Student: A histidine, flanked by an asparagine and a phenylalanine, sits in the binding site of this target, a preprotein translocase from Bacillus.

The target sequence is: MNPHFHSSKSFKRCSCPCPPSSHKPSGPAYGAFWQTEFITVSFGDPFPFNHFGPIAGGVSLLNPTTIQFSQAGDYRVSFISTINTTLNPVFPHIPVMTIFLNNNPLANSQGDFAIQMTNSANNECLQLVGETIVTVPENSTIQLRNNSGFNKQKIVTCDNGINSLELTVTKLSK

The starting minibinder, 78 residues long, is: DLLDALRAIAARLTKDEAERERARREMERVFRENGAEARLEKISATSDVAYAFYRVKKDGRKYLFMFTRDGVDYGRID

Predicted starting complex, target first:
């Protein structure tokens, strides 16, 4: 039995000549980064991640605290953290976690996210969540920092062996 | 398999510098034995956690590998 090759004709598109492309490199850019260790982060210090993946499009870690972006664009930056009172903070405890772009906080407190704990809840875990859209220049960095300026206290992640802090980035722009 | 071997080596990352250094050299050796070129980018040993970052090239592709006491994570970076 002789094979028959059948050429399937896709429908034609009528189009003008395309203008010269000025496209930046395109494709998905994203990353997930998280922490499973019981850690303490001092005022002003960035949060470290001990796990990551998947990543794509030039999103990676420069070091344990620093997310690197090769592609410019608008990115959704989202994090969920679980914070506890294990180290008996002074109350009110007002954890502030801040997105820093290229070592600067975002304008107008766009990246400043907080909760307030007015009295002790021994060894409990509370969630602090933040999400925003950030215009990221080419070859930029992002960190999440303890920016608890009200009383400059440490932030302590919840127990070992769970995802107590995750940050994700997703490029939204082409 | 390779990932299992890397995870086993990563389980020996510690605050002990000698043990971490031995595990680091083992990682480079295992990569080479599996057709990959690996270059240490950074080692960080702060407080309770040690981190080692490798840039790895295999089959024309580039990867970041991160070793911690919990294991190893990796992803394509090119």
């Amino acid at each position: 039995m002789n094979p028959h090759f059948h050429s399937s004709k896709s429908f034609k598109r009528c189009s003008c000549p395309c203008p010269p492309s000025s496209h930046k490199p395109s494709g998905p850019a994203y990353g997930a980064f998280w922490q499973t260790e019981f850690i303490t982060v001092s005022f002003g210090d960035p949060f470290p991640f001990n796990h990551f993946g998947p990543i794509a499009g030039g999103v990676s870690l420069l070091n344990p605290t620093t997310i690197q972006f090769s592609q410019a664009g608008d990115y959704r930056v989202s994090f969920i953290s679980t914070i506890n009172t294990t180290l008996n903070p002074v109350f009110p405890h007002i954890p502030v976690m801040t997105i820093f772009l290229n070592n600067n906080p975002l304008a107008n407190s766009q990246g400043d996210f907080a909760i307030q704990m007015t009295n002790s809840a021994n060894n409990e875990c509370l969630q602090l969540v933040g999400e925003t859209i950030v215009t990221v220049p080419e070859n930029s960095t992002i960190q999440l920092r303890n920016n608890s300026g009200f009383n400059k206290q440490k932030i302590v992640t919840c127990d070992n062996g769970i995802n107590s802090l995750e940050l994700t980035v997703t490029k939204l722009s082409k | 398999d390779l990932l299992d071997a890397l995870r086993a080596i990563a389980a020996r990352l510690t605050k002990d510098e000698a043990e971490r250094e031995r595990a680091r050299r083992e990682m480079e050796r295992v990569f080479r034995e599996n057709g990959a070129e690996a270059r240490l980018e950074k080692i960080s040993a702060t407080s309770d956690v040690a981190y080692a970052f490798y840039r790895v090239k295999k089959d024309g592709r580039k990867y970041l590998f991160m070793f911690t006491r919990d294991g190893v994570d990796y992803g394509r970076i090119d």

What kind of evidence do we have?

Tutor: Every structure and every change in binding here comes from computation, not measurement.

Student: Binder Phe53, on strand 2, rests against target Leu61, Asn63 and Pro64. Does p.Phe53Leu improve predicted binding?

Tutor: Yes, it is a predicted improvement, and this design becomes the template, the best so far and the base for further substitutions. Leu53 keeps Asn63 and Pro64 but leaves Leu61. Binder Lys42 gains contact with Pro64, while binder Arg69 loses its salt bridge to target Glu37. A smaller hydrophobic side chain may fit this patch more comfortably.

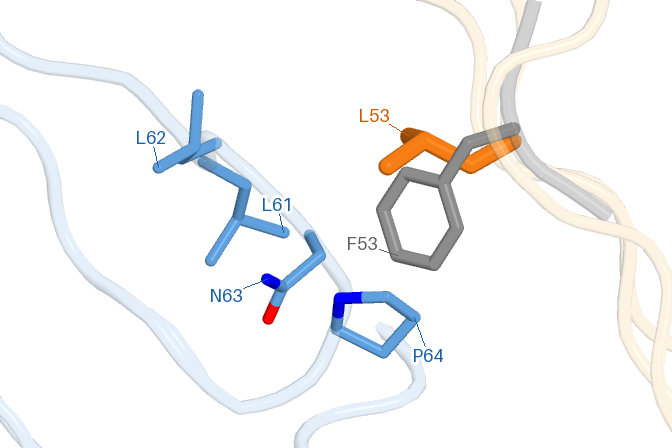
The p.Phe53Leu substitution with target Leu61, Leu62, Asn63 and Pro64, showing the old side chain in gray, the new in orange and the target residues in blue. Each close-up shows one of several predicted models, with close polar atoms joined by dashes; the description keeps to bonds found in a majority of the models.

Student: On the same strand, binder Val49 touches target Glu37. Is p.Val49Tyr expected to bind worse?

Tutor: No, it is predicted to bind better and becomes the template. The binder shifts, and Tyr49 both lies against Glu37 and hydrogen-bonds to it. A broad ring tipped with a hydroxyl plausibly suits that acidic neighbour better than valine does.

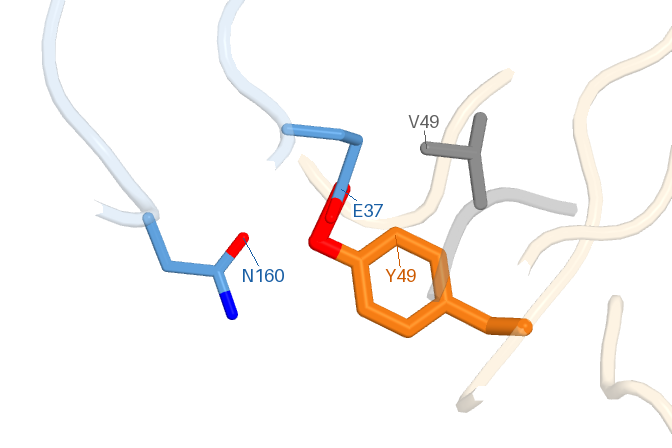
The p.Val49Tyr substitution with target Glu37 and Asn160.

Student: Binder Tyr74, on strand 4, only grazes target Phe5 and Phe52. Would p.Tyr74Phe be preferred over the template?

Tutor: Yes, its modelled binding is better, so it carries forward. Phe74 lacks the hydroxyl and just brushes target His4 and Phe52. Such faint contacts do not explain the gain.

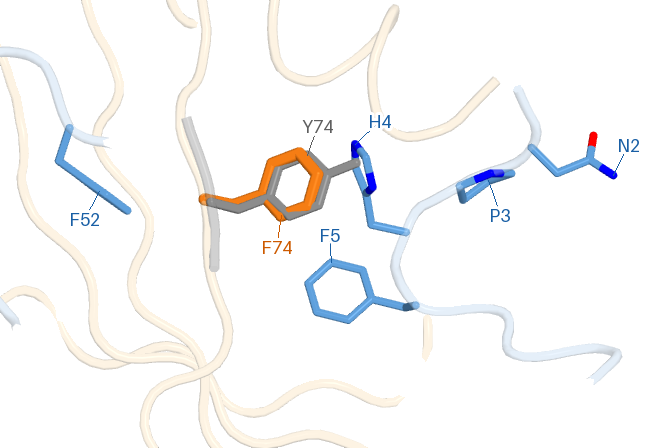
The p.Tyr74Phe substitution with target His4, Phe5 and Phe52.

Student: Binder Asp70, in a loop, hydrogen-bonds to target Thr36 and His51 but sits near the like charge of Glu37. Is predicted binding lower or higher after p.Asp70Ser?

Tutor: Much lower in the prediction, so the template stays. In a shifted pose, Ser70 touches target Glu37, makes a backbone hydrogen bond with it and also bonds to target Asn50. The bonds to Thr36 and His51 disappear, and they probably matter more than any relief from repulsion.

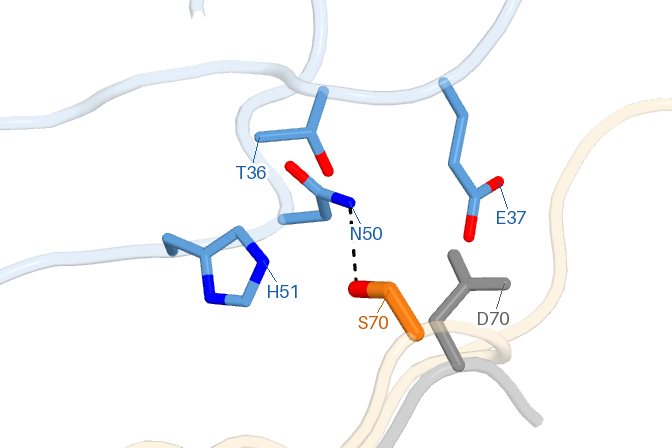
The p.Asp70Ser substitution with target Thr36, Glu37, Asn50 and His51.

Student: Binder Thr46, also in a loop, skims target Phe38 and Ile39. Does p.Thr46Glu count as stronger, weaker or unchanged?

Tutor: It is a weaker binder by prediction and is dropped. Glu46 finds no lasting contact, although binder Ile77 now meets target Ser60. A carboxylate may be poorly suited to those hydrophobic neighbours.

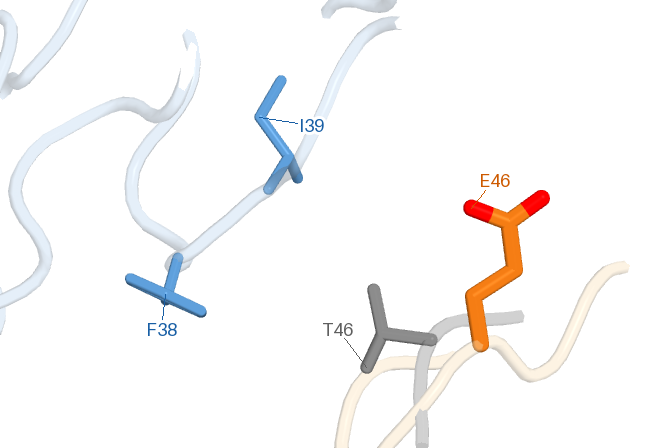
The p.Thr46Glu substitution with target Phe38 and Ile39.

Student: Binder Met66, on strand 3, lies against target Asn50 and Phe52. Could p.Met66Leu boost binding?

Tutor: No, it is expected to reduce binding sharply, so methionine stays. Leu66 touches the same residues, but the binder moves. Its Lys42, Tyr49 and Tyr51 lose their respective contacts with target Pro64, Glu37 and Asn50, while others form, such as binder Tyr49 with target Pro48. Branched leucine perhaps cannot settle where flexible methionine does.

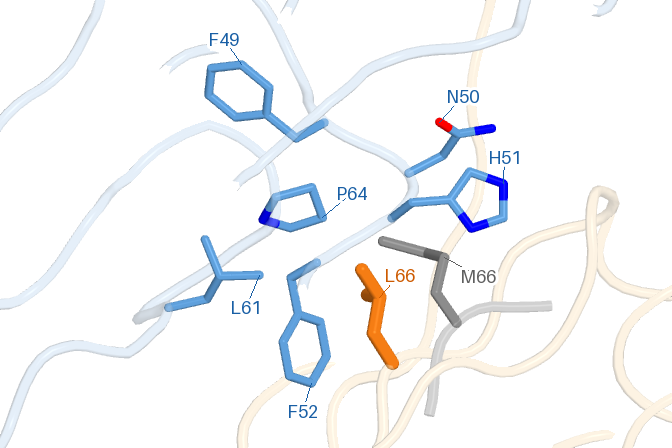
The p.Met66Leu substitution with target Asn50, His51, Phe52 and Leu61.

Student: Binder Ala45, on strand 1, has no stable contact, Thr46 skims target Phe38 and Ile39, and binder Asp70 bonds to target Thr36 and His51. Is combining p.Ala45Val, p.Thr46Glu and p.Asp70Ser an improvement?

Tutor: No, it is a large predicted regression and is set aside. The binder cannot be placed reliably, so its contacts are unknown. The substitutions at 46 and 70 are each unfavorable alone, and the effect of Val45 cannot be separated from theirs.

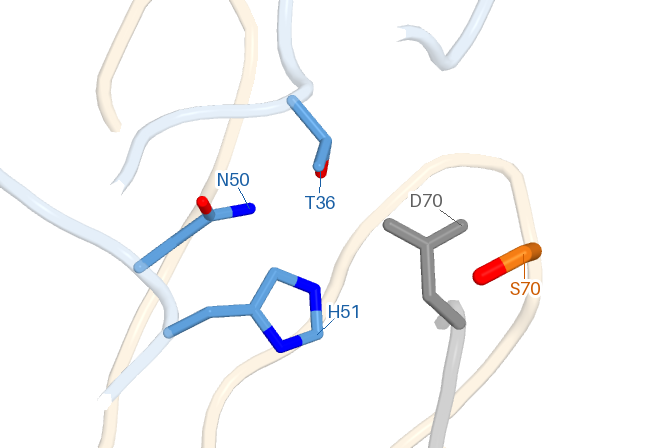
The p.Asp70Ser substitution in the combined design, laid onto the earlier pose, with target Thr36, Asn50 and His51.

Student: Binder Asp73, on strand 4, touches target His51 and Phe52, hydrogen-bonding to the former and to the backbone of the latter. Binder Thr46 and Met66 have the contacts already described. Is a design with p.Thr46Glu, p.Met66Leu and p.Asp73Ser going to bind worse?

Tutor: Yes, far worse by computation, and the template stands. No trustworthy pose emerges. Since Glu46 and Leu66 each do poorly alone, this says little about Ser73.

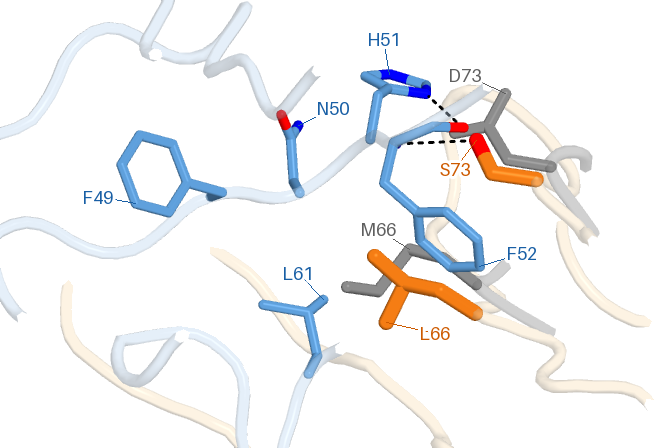
The p.Met66Leu and p.Asp73Ser substitutions with target Asn50, His51 and Phe52.

Student: Binder Ser44, on strand 1, lightly touches target Pro64. Would p.Ser44Asp be preferred over the template?

Tutor: No, the template is predicted to bind better and is retained. The pose changes, and Asp44 holds no steady contact. A charge with no partner may be unwelcome beside the nonpolar proline ring.

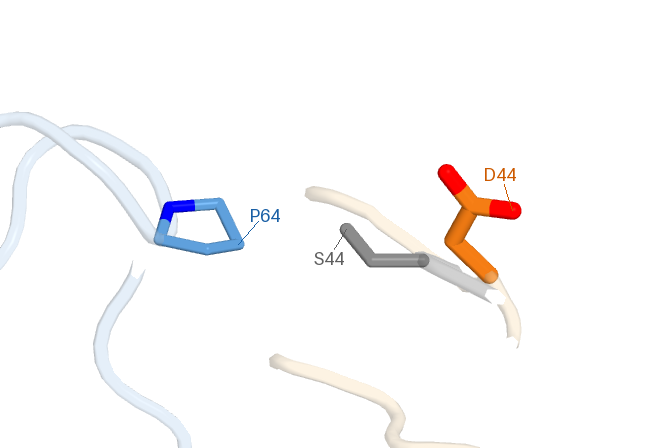
The p.Ser44Asp substitution with target Pro64.

Student: Binder Ser47 is a loop residue with no lasting target contact. Is binding lower or higher after p.Ser47Gly?

Tutor: Predicted binding is lower, so serine stays. Gly47 makes no stable contact either, leaving the result unexplained by the interface. Glycine might loosen the loop.

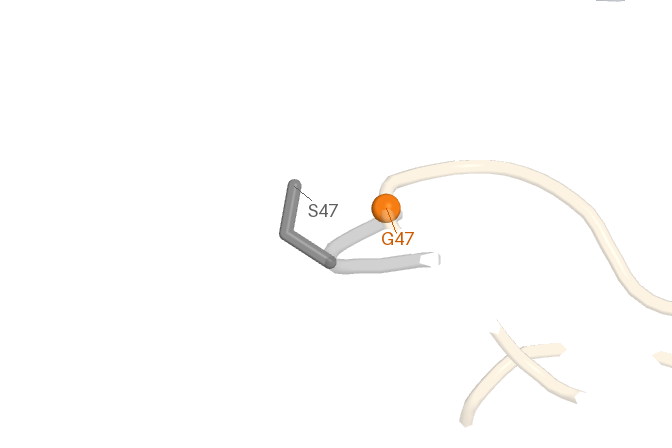
The p.Ser47Gly substitution, with no target residue near enough to draw.

Student: Back to binder Asp73 and its bonds to target His51 and the Phe52 backbone. Where does p.Asp73Phe fall: stronger, weaker or unchanged?

Tutor: Far weaker, as modelled, and it is discarded. There is no dependable pose to inspect, but a phenyl side chain cannot replace aspartate's hydrogen bonding, and its bulk may crowd the site.

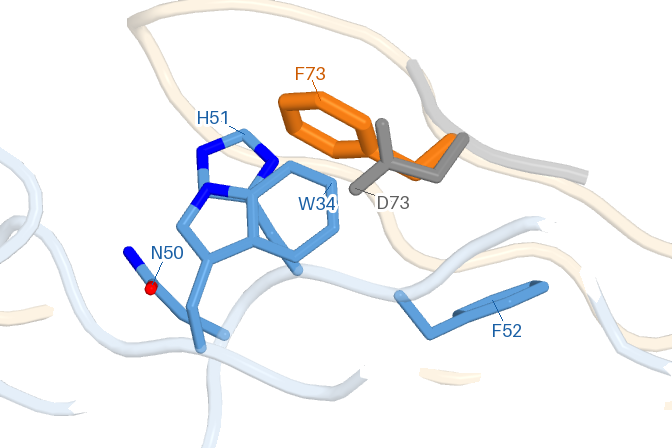
The p.Asp73Phe substitution, laid onto the earlier pose, with target Trp34, Asn50, His51 and Phe52.

Student: Binder Lys58, on strand 2, has no steady partner on the target. Could p.Lys58Val strengthen binding?

Tutor: No, computed binding falls greatly, so lysine remains. The binder repositions, with Val58 against target Phe11 and binder Asp59 in a salt bridge with target Arg13. Binder Thr68 loses target His51, and the template's salt bridge from Arg69 to target Glu37 breaks. The new contacts seem a poor exchange, though why this substitution moves the binder is unclear.

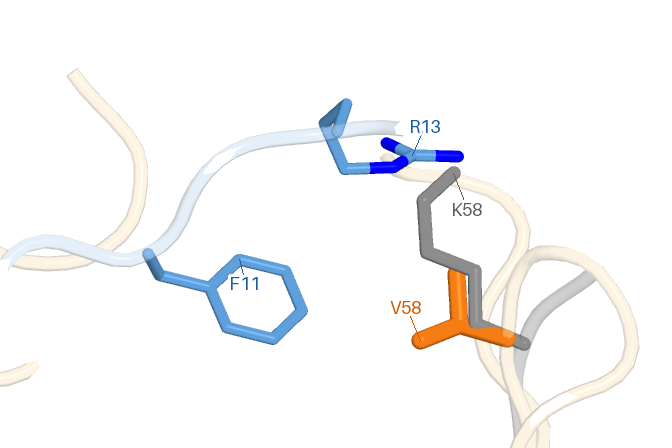
The p.Lys58Val substitution with target Phe11 and Arg13.

Student: Binder Lys42, on strand 1, rests on target Pro64. On binder strand 4, Phe74 grazes target His4 and Phe52, while Gly75 grazes target Phe52 and Ile55. Do p.Lys42Glu, p.Phe74Asn and p.Gly75Ala together improve binding?

Tutor: Yes, the prediction improves, and all three enter the template. Glu42 still meets Pro64, Asn74 brushes Phe52, and Ala75 now sits against Ile55. With a shift in pose, binder Thr46 reaches target Glu37 and binder Tyr51 leaves Pro64. Alanine's methyl against isoleucine is a plausible contribution, but no single substitution can take the credit.

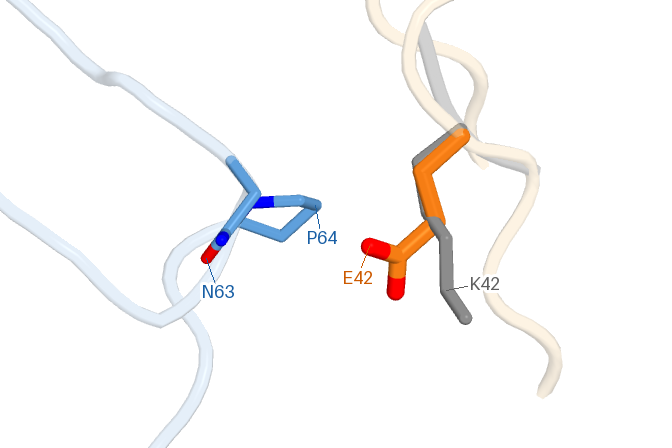
The p.Lys42Glu substitution with target Asn63 and Pro64.

Student: Binder Asp73 still bonds to target His51 and the Phe52 backbone. Is p.Asp73Ser alone going to bind worse?

Tutor: Yes, it is predicted to be far worse, so aspartate stays. Ser73 keeps the same kinds of contact with both residues, so those do not explain the drop. Binder Asp70 no longer rests against His51 and binder Thr46 loses target Glu37, while binder Tyr51 and Met66 gain target Pro64. Since phenylalanine also does badly here, aspartate's charge or shape probably matters.

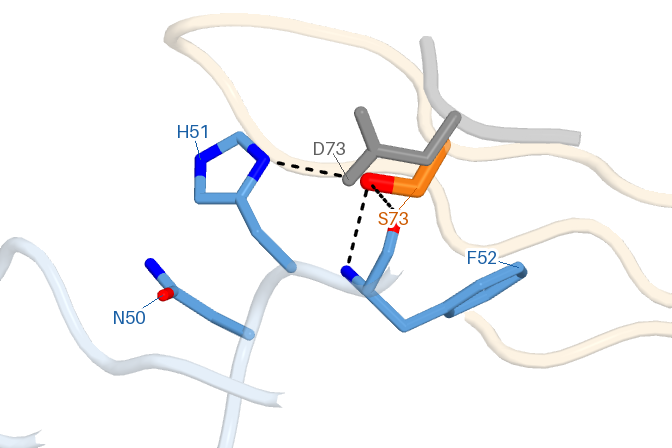
The p.Asp73Ser substitution with target Asn50, His51 and Phe52.

Student: Binder Leu53 touches target Asn63 and Pro64, binder loop residue Arg69 pairs with target Glu37, and binder Asn74 brushes target Phe52. Would a design with p.Leu53Arg, p.Arg69Glu and p.Asn74Thr be preferred?

Tutor: No, the template is expected to bind far better and is kept. In an altered pose, Arg53 lies against target Leu62 and bonds to its backbone, Thr74 still brushes Phe52, and Glu69 has no stable partner. Replacing a salt bridge with a like charge is a likely cost, but these substitutions are not tested separately.

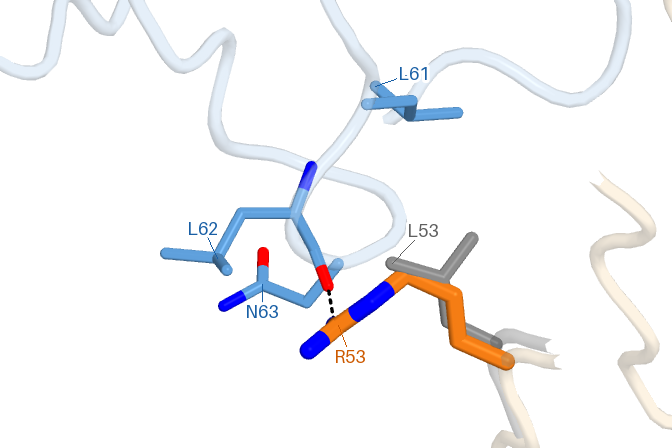
The p.Leu53Arg substitution with target Leu61, Leu62 and Asn63.

Student: Binder Ala75 sits against target Ile55. Is binding lower or higher after p.Ala75Val?

Tutor: Lower, by prediction, so alanine stays. Val75 reaches target Phe52 as well as Ile55, so added contact is no guarantee of a gain. The branched side chain may be too bulky for this spot.

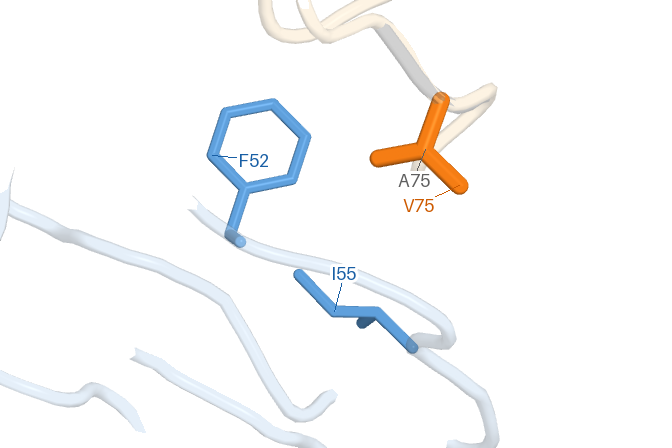
The p.Ala75Val substitution with target Phe52 and Ile55.

Student: Which design is best overall?

Tutor: The one carrying p.Lys42Glu, p.Val49Tyr, p.Phe53Leu, p.Tyr74Asn and p.Gly75Ala relative to the start. It is predicted to bind far better than the starting design, with a confidently modelled interface.

Its sequence is: DLLDALRAIAARLTKDEAERERARREMERVFRENGAEARLEEISATSDYAYALYRVKKDGRKYLFMFTRDGVDNARID

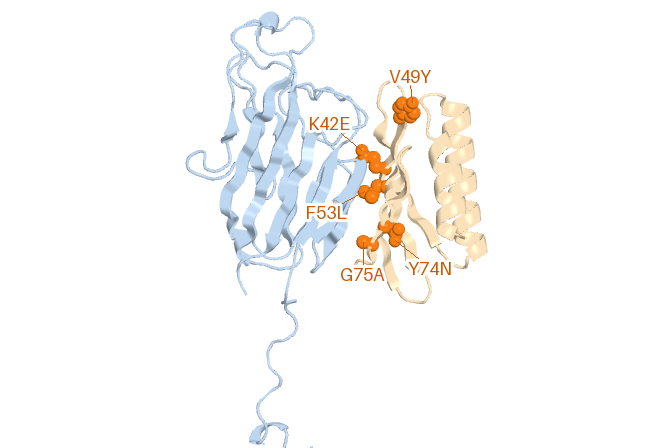
The whole final complex, with the target in pale blue, the binder in pale orange and the side chains that differ from the start as orange spheres.

Student: What does this target want from a binder?

Tutor: Around target Asn50, His51 and Phe52, the predictions favor aspartates at binder positions 70 and 73, both hydrogen-bonded to His51, and a flexible methionine at 66. Binder Tyr51, Leu64 and Thr68 also cover this patch, and binder Arg55 bonds to the backbone of target Leu61 and Leu62, though none of those four is varied.

Beside target Glu37, they favor tyrosine at binder position 49, whose ring stays in contact in the final design even without its earlier hydrogen bond, and probably a positive charge at 69. Against target Asn63 and Pro64 they prefer leucine to phenylalanine at binder position 53, and against target Ile55, alanine to valine at 75.

In the binder, the predictions argue against serine at 70 or 73, phenylalanine at 73, leucine at 66, and acidic side chains at 44 or 46. They also disfavor glycine at 47 and valine at 58, so a position without steady target contact is not necessarily free to change.